# Engineering an antibody Fv against a Cytophagales glyoxalase-domain protein

The target was a glyoxalase/fosfomycin resistance/dioxygenase domain-containing protein from Cytophagales: MKLETIVPNLMVEDVRQTINYYHGVLGFDTVSVLPESGDELDWARVKKGNVEIMFQSEDSLKKDIPELRDEEPGGGLTLFIKMTGVNEYYDYLYTSSDVVDHIKDTHYGMREFTIRDVNGYYLTFAEEIS

The starting binder comprised heavy and light variable domains: VH: QVQLQESGPGLVKPSETLSLTCTVSGFSVSSANWHWVRQAPGKGLEWLGVINSLGITNYNTPFTSRLTISVDTSKNQFSLKLSSVTAADTAVYYCARLTIEGTGHWGQGTLVTVSS VL: EIVLTQSPDFQSVTPKEKVTITCRASQSIDTVLHWYQQKPDQSPKLLIKHASELESGIPSRFSGSGSGTDFTLTINSLEAEDAATYYCQQLYDLPITFGQGTKLEIK

In silico complex, binder last:
């Protein structure tokens, strides 16, 4: 038995707004959406390099997992994303993103910064210093 | 290898719009953040604003109502417009590529005098 | 807004002396501070990046140190060509700000 990968599926209010933010601000590419036509999306998947993230509308996700019925978007989870070129990405983002923890060198050997996305999810981008 | 060159009128009348263009060579204007900085005679450096590779702008607070920064990708240029100028806007204007890594590429600067 | 305060504003110095210029930030900016040299009628020239990294082509008599709020530019054995105004600059957060400048003159 071998686990291959993990892809977060985040509850969001507006899937189209979310993928527009991830594409236009964070530079992710949209890989797939459902439904494939129409104005409202139930679900989408975005990708940048080897990193993939999925988004699902509150209504659609609560149908799929009814135990989430009392939950709100933007809670309880943060994403720690390892990368190369963290200085370049910070230069790219700091003018257009909600930076909640500015770029710094950490005691555990990472240079990192944290943003809050359009839905209130926190993403930390980090590069090994050595 | 990256070169920045400011161009535009050196004299602007009060209440008119100051307009400058920065021509970028050796690098794509679409691949970086581009800054405008000015320096009044005998004074220090004052940051005006930035435009990023997505066309999103951030302006220093005193200039938010008067300043427009834009990009022309076809000419590999970015531009500054400062409306309703007064004598207080007389300065050397620099275009610059500034990065957290300290790239620090600056144009030669152009003096703009606001006078009747 | 992050205020950078340099000290001193002005210093008259003898060649070959060691010169120390300080920059204090109003809040922590980690190491995201750069030092520039500006001579009359010239654009700023980058000397030190990220508080302590010497820019390519800059003489080794220049050095920088510090993190957080307190930063130092040092010129070991000043030369006549080092007469200029020196600025610190942060790119930690918007708006980007500069120190008020330190003018060095040769005695």
């Amino acid at each position: 038995m071998k686990l291959e990968t993990i892809v977060p599926n985040l509850m969001v209010e507006d899937v189209r707004q979310t993928i527009n933010y991830y594409h236009g601000v964070l530079g992710f590419d949209t890989v797939s959406v459902l439904p494939e036509s129409g104005d409202e999306l139930d679900w989408a998947r975005v990708k940048k390099g080897n990193v993939e993230i999925m988004f699902q509308s509150e209504d659609s996700l609560k149908k799929d997992i009814p135990e989430l019925r009392d939950e709100e978007p933007g809670g309880g989870l943060t994403l720690f994303i390892k990368m190369t070129g963290v200085n370049e990405y910070y230069d790219y983002l700091y003018t257009s993103s909600d930076v909640v923890d500015h770029i710094k060198d950490t005691h555990y050997g990472m240079r990192e910064f944290t943003i809050r996305d359009v839905n209130g999810y926190y993403l930390t981008f980090a590069e090994e210093i050595s | 290898q990256v070169q920045l060159q400011e161009s535009g009128p050196g004299l602007v009348k009060p209440s008119e719009t100051l307009s400058l263009t920065c021509t970028v060579s050796g690098f794509s204007v679409s691949s970086a953040n581009w800054h405008w900085v000015r320096q009044a005679p005998g004074k220090g450096l004052e940051w005006l604003g930035v435009i990023n590779s997505l066309g999103i702008t951030n302006y220093n607070t005193p200039f938010t109502s008067r300043l427009t920064i834009s990009v022309d990708t076809s000419k590999n240029q970015f531009s500054l417009k400062l409306s309703s100028v007064t004598a207080a806007d007389t300065a050397v204007y620099y275009c610059a590529r500034l990065t957290i890594e300290g790239t620090g590429h600056w144009g030669q600067g152009t003096l703009v005098t606001v006078s009747s | 807004e992050i205020v950078l305060t340099q000290s001193p504003d002005f210093q008259s110095v003898t060649p070959k002396e060691k010169v120390t210029i300080t920059c204090r930030a109003s809040q922590s900016i980690d190491t995201v501070l750069h030092w520039y040299q500006q001579k009359p009628d010239q654009s700023p020239k980058l000397l030190i990046k990220h508080a302590s990294e010497l820019e390519s082509g800059i003489p080794s008599r220049f050095s920088g140190s510090g993190s957080g709020t307190d930063f130092t530019l040092t010129i070991n054995s000043l030369e006549a060509e080092d007469a200029a105004t020196y600025y610190c600059q942060q790119l930690y957060d918007l708006p980007i700000t500069f120190g008020q400048g330190t003018k060095l003159e040769i005695k």

The site centred on a target helix bearing Asn87, Tyr90, Asp91 and Tyr94, followed by loop residues Thr95, Ser96, His102 and Ile103. Heavy Ile100, in CDR-H3, lay against the helix, while light residues 91 to 94, in CDR-L3, met target Tyr90, Tyr94, Thr95 and His102. Residues are numbered sequentially along each chain, without an antibody numbering scheme.

All structures and changes in binding were computed, and none was checked by experiment. Each variant was built on the best design up to that point, called the working design, and compared with it.

## CDR-L3 and the rim of the site

Variant 1 combined heavy p.Ser30Asp and p.Ser31Asn with light p.Ile96Pro, and was a poorer predicted binder. Neither CDR-H1 serine had held a steady contact, and light Ile96 in CDR-L3 had only grazed target Tyr94. The variant could not be placed reliably on the target, so its contacts offered no explanation.

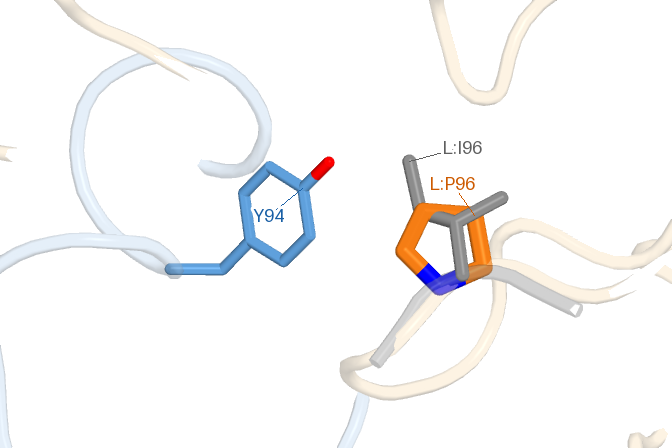
Light p.Ile96Pro is shown beside target Tyr94, with the old side chain gray, the new one orange and the target blue. Dashes in these pictures mark polar contacts in a single prediction; some don't hold up in repeat predictions, and the text doesn't count them.

Variant 2 carried heavy p.Leu54Phe with light p.Asp30Glu and p.Leu94Lys. Predicted affinity was lower. Heavy Leu54 in CDR-H2 had brushed target Gly24, Val25 and Tyr92, light Asp30 in CDR-L1 had rested against target Lys104, and light Leu94 had covered target Tyr94 and Thr95. With the new pose uncertain, the effects of added bulk and added charge could not be separated.

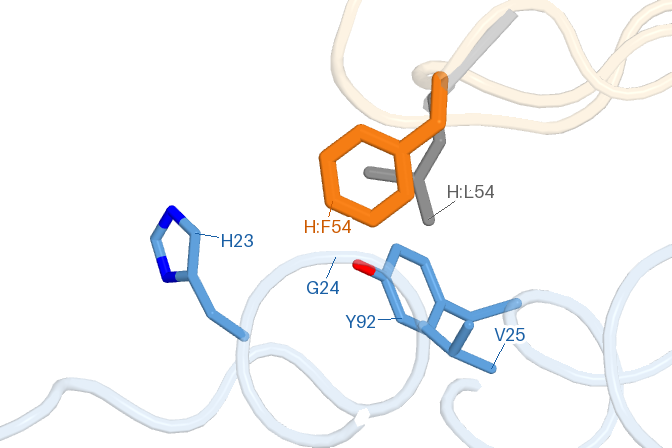
Heavy p.Leu54Phe is shown with target His23, Gly24, Val25 and Tyr92.

Variant 3, pairing heavy p.Leu54Phe with light p.Tyr92Arg, was predicted to bind more weakly. Light Tyr92 had leaned on target His102 while its backbone hydrogen-bonded to target Tyr90. A flexible, charged arginine may have replaced that ring poorly, but no dependable pose emerged, and the phenylalanine was equally suspect.

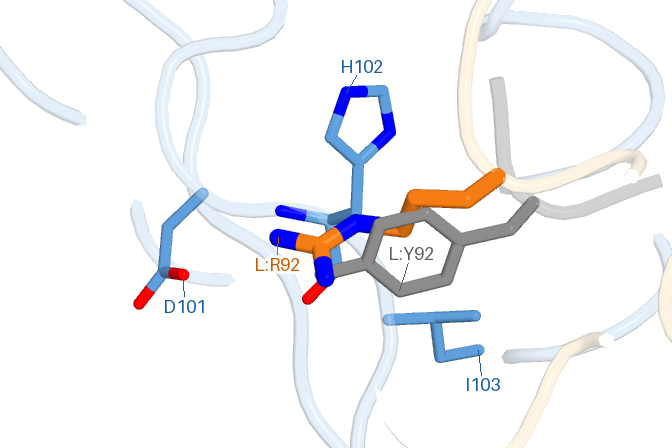
Light p.Tyr92Arg appears beside target Asp101, His102 and Ile103.

In variant 4, heavy p.Ser31Asn and light p.Asp30Glu left predicted affinity about the same. Heavy residue 31 still had no steady partner. The longer glutamate kept the contact with target Lys104 and no longer put its negative charge near target Asp105. Any relief from repulsion was apparently small, and the working design was unchanged.

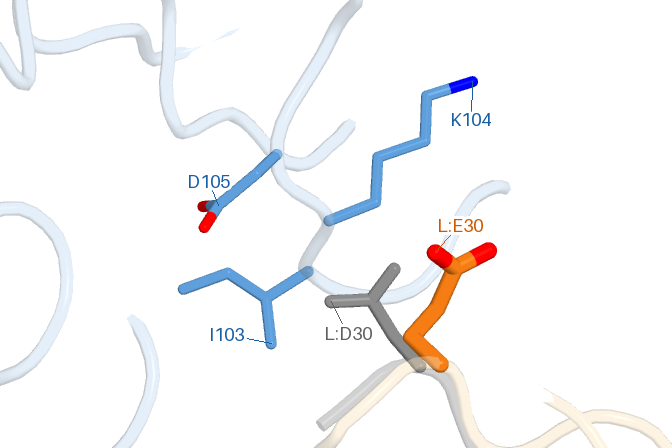
Light p.Asp30Glu is drawn with target Ile103, Lys104 and Asp105.

Variant 5 joined heavy p.Asn58Thr to light p.Asp30Tyr and p.Asp93Asn, a set predicted to destabilize the complex. Heavy Asn58 in CDR-H2 had just reached target Thr95, light Asp30 had adjoined target Lys104, and light Asp93 had hydrogen-bonded to target His102. A neutral amide might partner histidine less well than a carboxylate, although the new arrangement was too uncertain to show this.

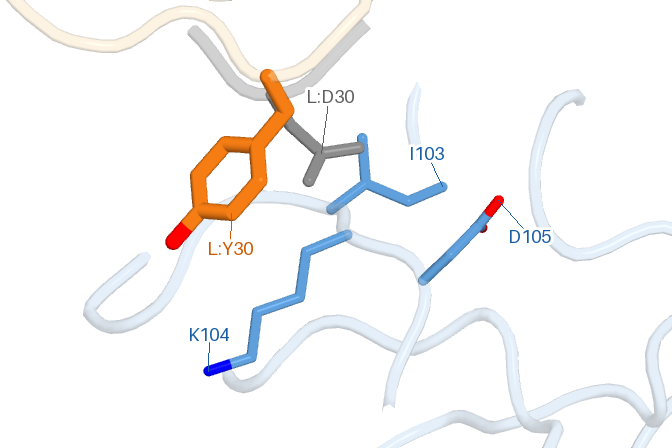
Light p.Asp30Tyr is drawn with target Ile103, Lys104 and Asp105.

With heavy p.Asn58Gln, heavy p.Glu101Asn and light p.Tyr92Asn, variant 6 had lower predicted affinity. The swaps lengthened a side chain near target Thr95, shortened and neutralized a CDR-H3 residue lying against target Asn87, and removed the ring beside target His102. No trustworthy pose showed which mattered.

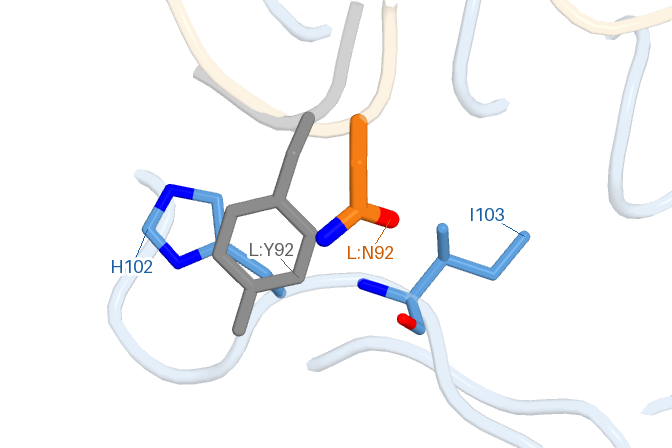
Light p.Tyr92Asn is shown next to target His102 and Ile103.

Variant 7 paired heavy p.Ser30Asp with light p.Leu94Lys and was a poorer predicted binder. Of the replaced residues, only light Leu94 had made steady contacts, with target Tyr94 and Thr95. Lysine may have disturbed that packing in this setting, but the variant's position on the target was unresolved.

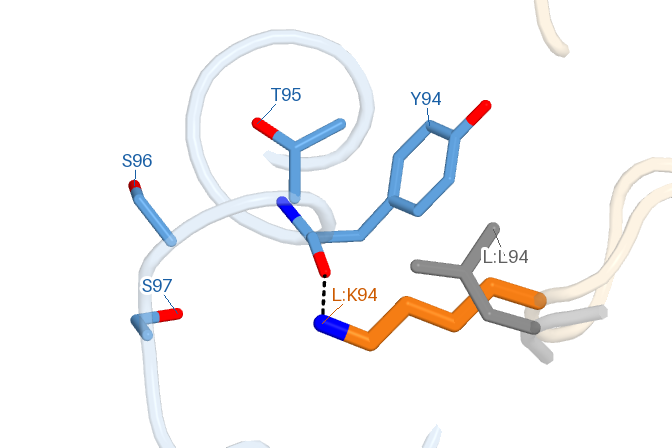
Light p.Leu94Lys appears with target Tyr94, Thr95, Ser96 and Ser97.

Variant 8 made the adjacent light swaps p.Tyr92Asn and p.Asp93Ser, with little change in predicted binding. Light Ser93 still touched target His102 but lacked the aspartate's hydrogen bond. Light Asn92 kept the backbone bond to target Tyr90, added another to target His102, and also bonded to the backbone of target Ile103. Gains and losses plausibly cancelled, and neither swap was kept.

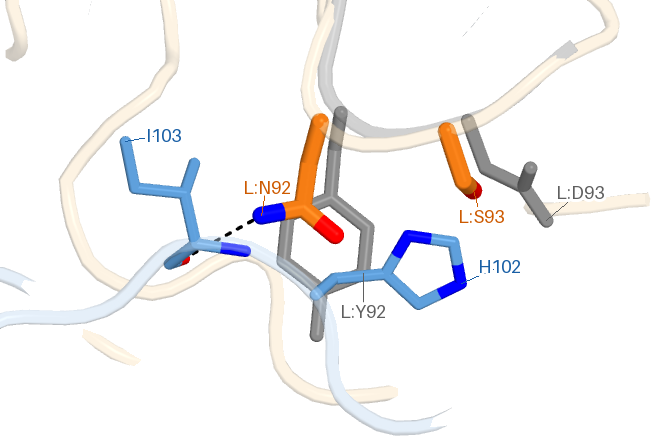
Light p.Tyr92Asn and p.Asp93Ser are shown with target His102 and Ile103.

## The flanks of CDR-H3 and the loops around the helix

Variant 9 contained heavy p.Leu98Tyr alone and was predicted to bind more weakly. This CDR-H3 leucine had made no steady target contact, and the tyrosine version gave no reliable pose. The larger ring may have acted indirectly, by distorting the loop that presented heavy Ile100.

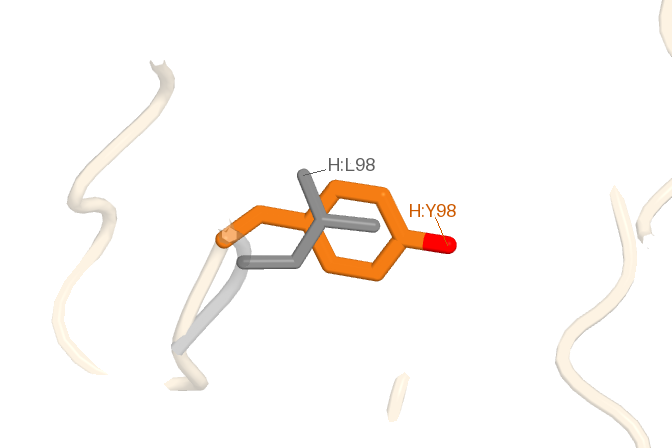
Heavy p.Leu98Tyr is shown with no target residue near enough to draw.

Variant 10 combined heavy p.Ser31Asn and p.Thr103Ile with light p.Leu94Lys. It was predicted to bind more tightly and became the working design. Light Lys94 preserved the packing against target Tyr94 and Thr95 and added a hydrogen bond to the backbone of that tyrosine, as suits a long aliphatic chain with a polar tip. Heavy Asn31 skimmed target Tyr92, while heavy residue 103 in CDR-H3 remained without a steady contact.

The pose also shifted. Heavy Asn33 moved its hydrogen bond from the backbone of target Asp91 to that of target Tyr92, and heavy Ile100 reached target Tyr89. Heavy Asn52 gave up its bond to target Thr95 and replaced heavy Ile56 against target Ser96. Since the same lysine had appeared in two poorer variants, the gain probably depended on the combination.

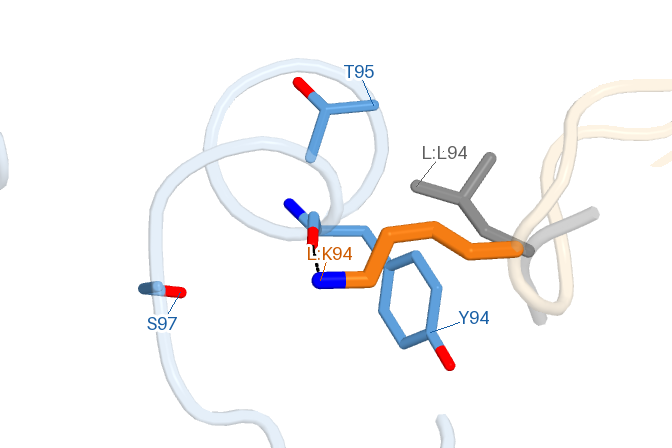
Light p.Leu94Lys is shown beside target Tyr94, Thr95 and Ser97.

Variant 11 introduced heavy p.Leu54Phe with light p.Leu91Thr and p.Lys94Tyr, and predicted affinity was far lower. Heavy Leu54 had fitted against target Gly24 and Val25, light Leu91 had met target Asp91, and light Lys94 had bonded to the target backbone. Disturbing these patches together may have been too much, and no credible pose was found.

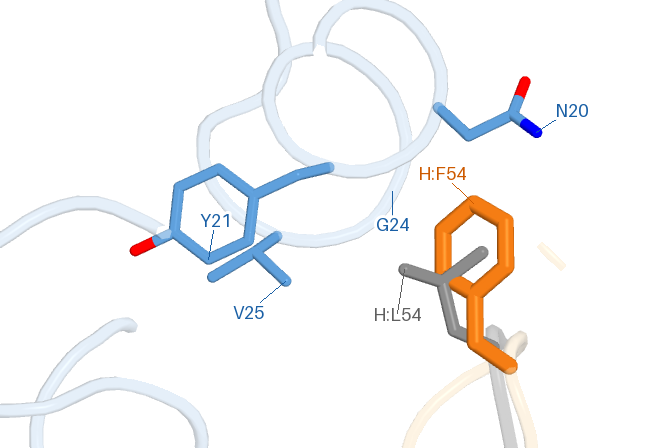
Heavy p.Leu54Phe is overlaid on the earlier design's pose, near target Asn20, Tyr21, Gly24 and Val25.

In variant 12, heavy p.Ser30Asp and light p.Val32Thr were predicted to stabilize the complex, and both were carried forward. Threonine, close to valine in shape but bearing a hydroxyl, maintained the CDR-L1 contact with target Tyr90. Heavy residue 30 still lacked a steady partner. Elsewhere, heavy Leu54 gained contact with target Asn20 and light His50 with target Glu88, suggesting a subtle resettling that could not be assigned to either swap.

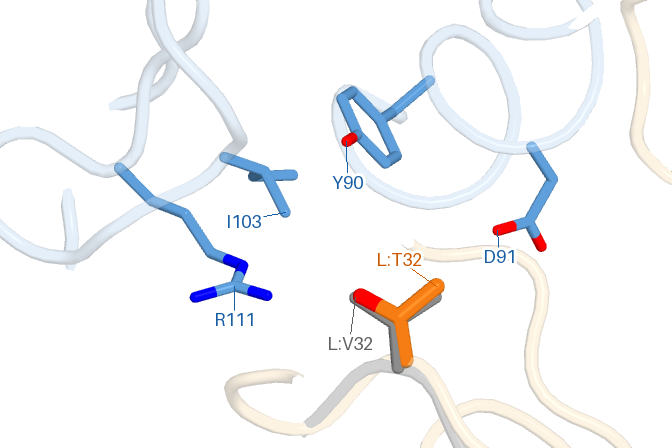
Light p.Val32Thr appears with target Tyr90, Asp91, Ile103 and Arg111.

Variant 13, light p.Ile96Pro alone, was a better predicted binder and became the working design. Proline lay against target Tyr94 and Thr95, as isoleucine had. Meanwhile, light His34 lost a hydrogen bond to target Asp91, light Tyr92 lost contact with target Ile103, and light Lys94 ceased packing against target Tyr94. The contacts therefore did not explain the gain. Proline restricts the backbone and may have steadied CDR-L3 in a shape suited to the shifted pose, a setting that variant 1 had not started from.

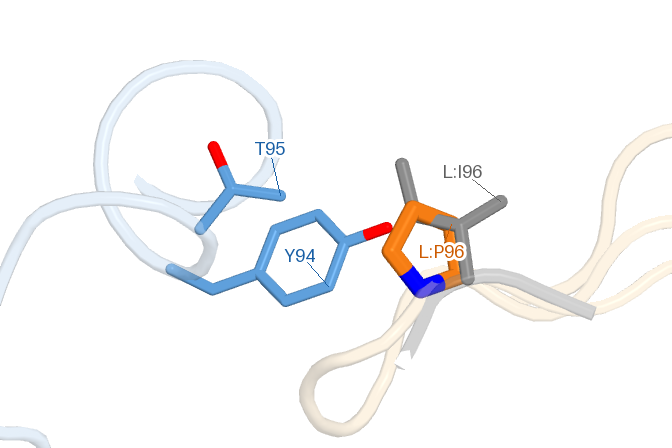
Light p.Ile96Pro is drawn against target Tyr94 and Thr95.

## The CDR-H1 and CDR-H2 edge

Variant 14 carried heavy p.Asp30Leu, p.Leu54Val and p.Ile56Leu. Predicted affinity hardly moved, and the swaps were not retained. Heavy Asp30 had by now formed a hydrogen bond to target His23, which leucine could not make. The shorter heavy Val54 touched target Gly24 but lost target Asn20, and heavy residue 56 stayed in marginal contact with target Val25. This edge seemed to tolerate some loss of contact.

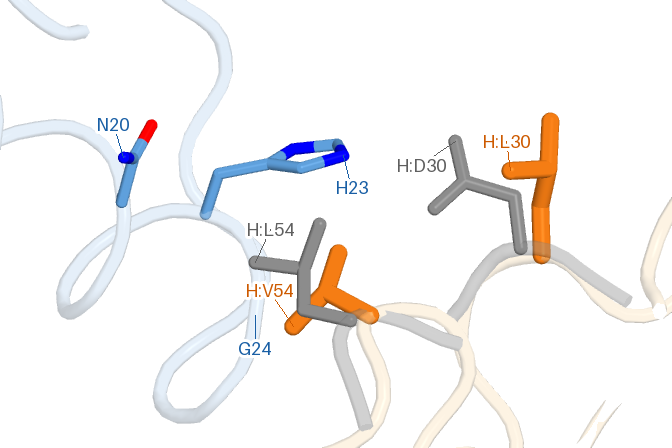
Heavy p.Leu54Val and p.Asp30Leu are shown with target Asn20, His23 and Gly24.

Heavy p.Asn33Val, the only swap in variant 15, gave a comparable predicted binder and was not adopted. Valine kept this CDR-H1 position against target Tyr92 but could not hydrogen-bond to its backbone. That bond may have been worth little overall, since polar groups must shed water to pair.

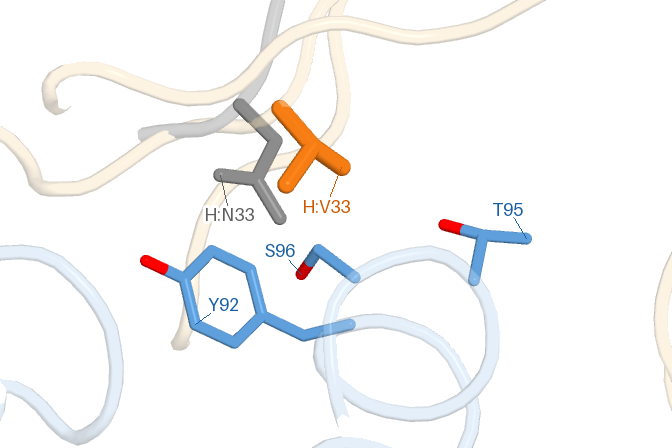
Heavy p.Asn33Val appears beside target Tyr92, Thr95 and Ser96.

## CDR-L3 at the end of the helix

Variant 16 paired light p.Leu91Phe with p.Lys94His and was predicted to bind far more weakly. Light Leu91 had nestled against target Asp91 and Tyr94, while light Lys94 had touched target Thr95 and bonded to the backbone of target Ser97. Phenylalanine may have crowded the helix, and histidine lacks lysine's reach, but no reliable pose was available to test either idea.

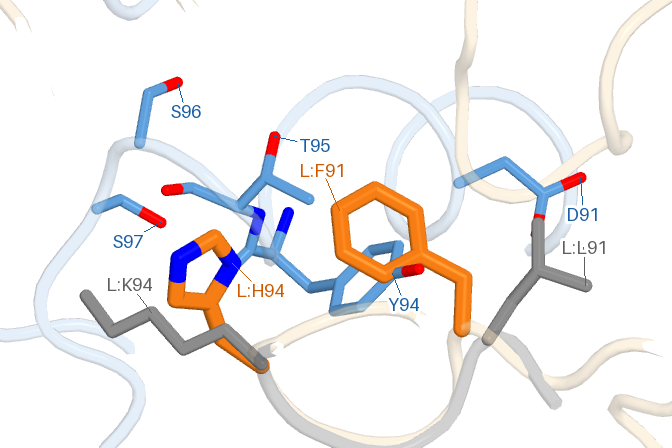
Light p.Leu91Phe and p.Lys94His are overlaid on the earlier design's pose, with target Asp91 and Tyr94 through Ser97.

## The interface as a whole

Variant 13 was the best design overall, a far better predicted binder than the start, with a confidently modelled interface. It carried heavy p.Ser30Asp, p.Ser31Asn and p.Thr103Ile, and light p.Val32Thr, p.Leu94Lys and p.Ile96Pro.

Its sequence was: VH: QVQLQESGPGLVKPSETLSLTCTVSGFSVDNANWHWVRQAPGKGLEWLGVINSLGITNYNTPFTSRLTISVDTSKNQFSLKLSSVTAADTAVYYCARLTIEGIGHWGQGTLVTVSS VL: EIVLTQSPDFQSVTPKEKVTITCRASQSIDTTLHWYQQKPDQSPKLLIKHASELESGIPSRFSGSGSGTDFTLTINSLEAEDAATYYCQQLYDKPPTFGQGTKLEIK

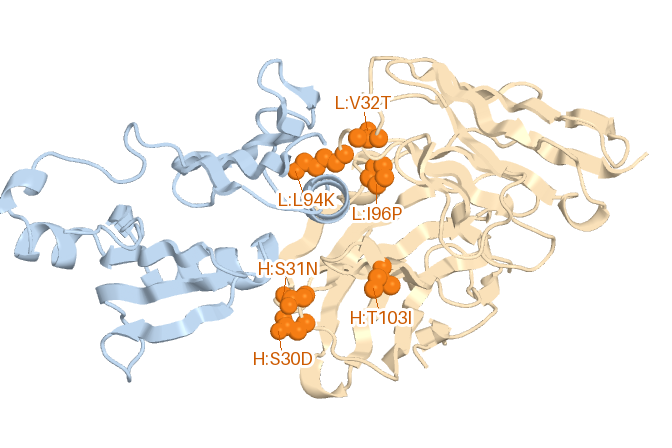
The final complex is shown with the target pale blue, the binder pale orange and the side chains changed from the start as orange spheres.

The predictions favored covering the target helix and the following loop with mostly aliphatic side chains: heavy Leu98 and Ile100, and light Thr32, Leu91, Lys94 and Pro96. Only the proline's benefit was isolated, and only after other swaps were in place. Polar partners surrounded this core, with light His50 bonding to target Asp91, light Asp93 to target His102, and light Asp30 and Thr31 to target Arg111, the aspartate through a salt bridge. Heavy positions 30, 33, 54 and 56 accepted leucine or valine, and light 92 and 93 accepted a small polar pair in the starting design.

The predictions disfavored tyrosine at heavy 98 and, most strongly, variants replacing light Leu91 while putting a ring in place of light Lys94. Every variant with phenylalanine at heavy 54 also fared worse, though that swap was never tried alone. The favored binder kept leucine at heavy 98 and light 91, a long hydrogen-bond donor at light 94, and proline at light 96.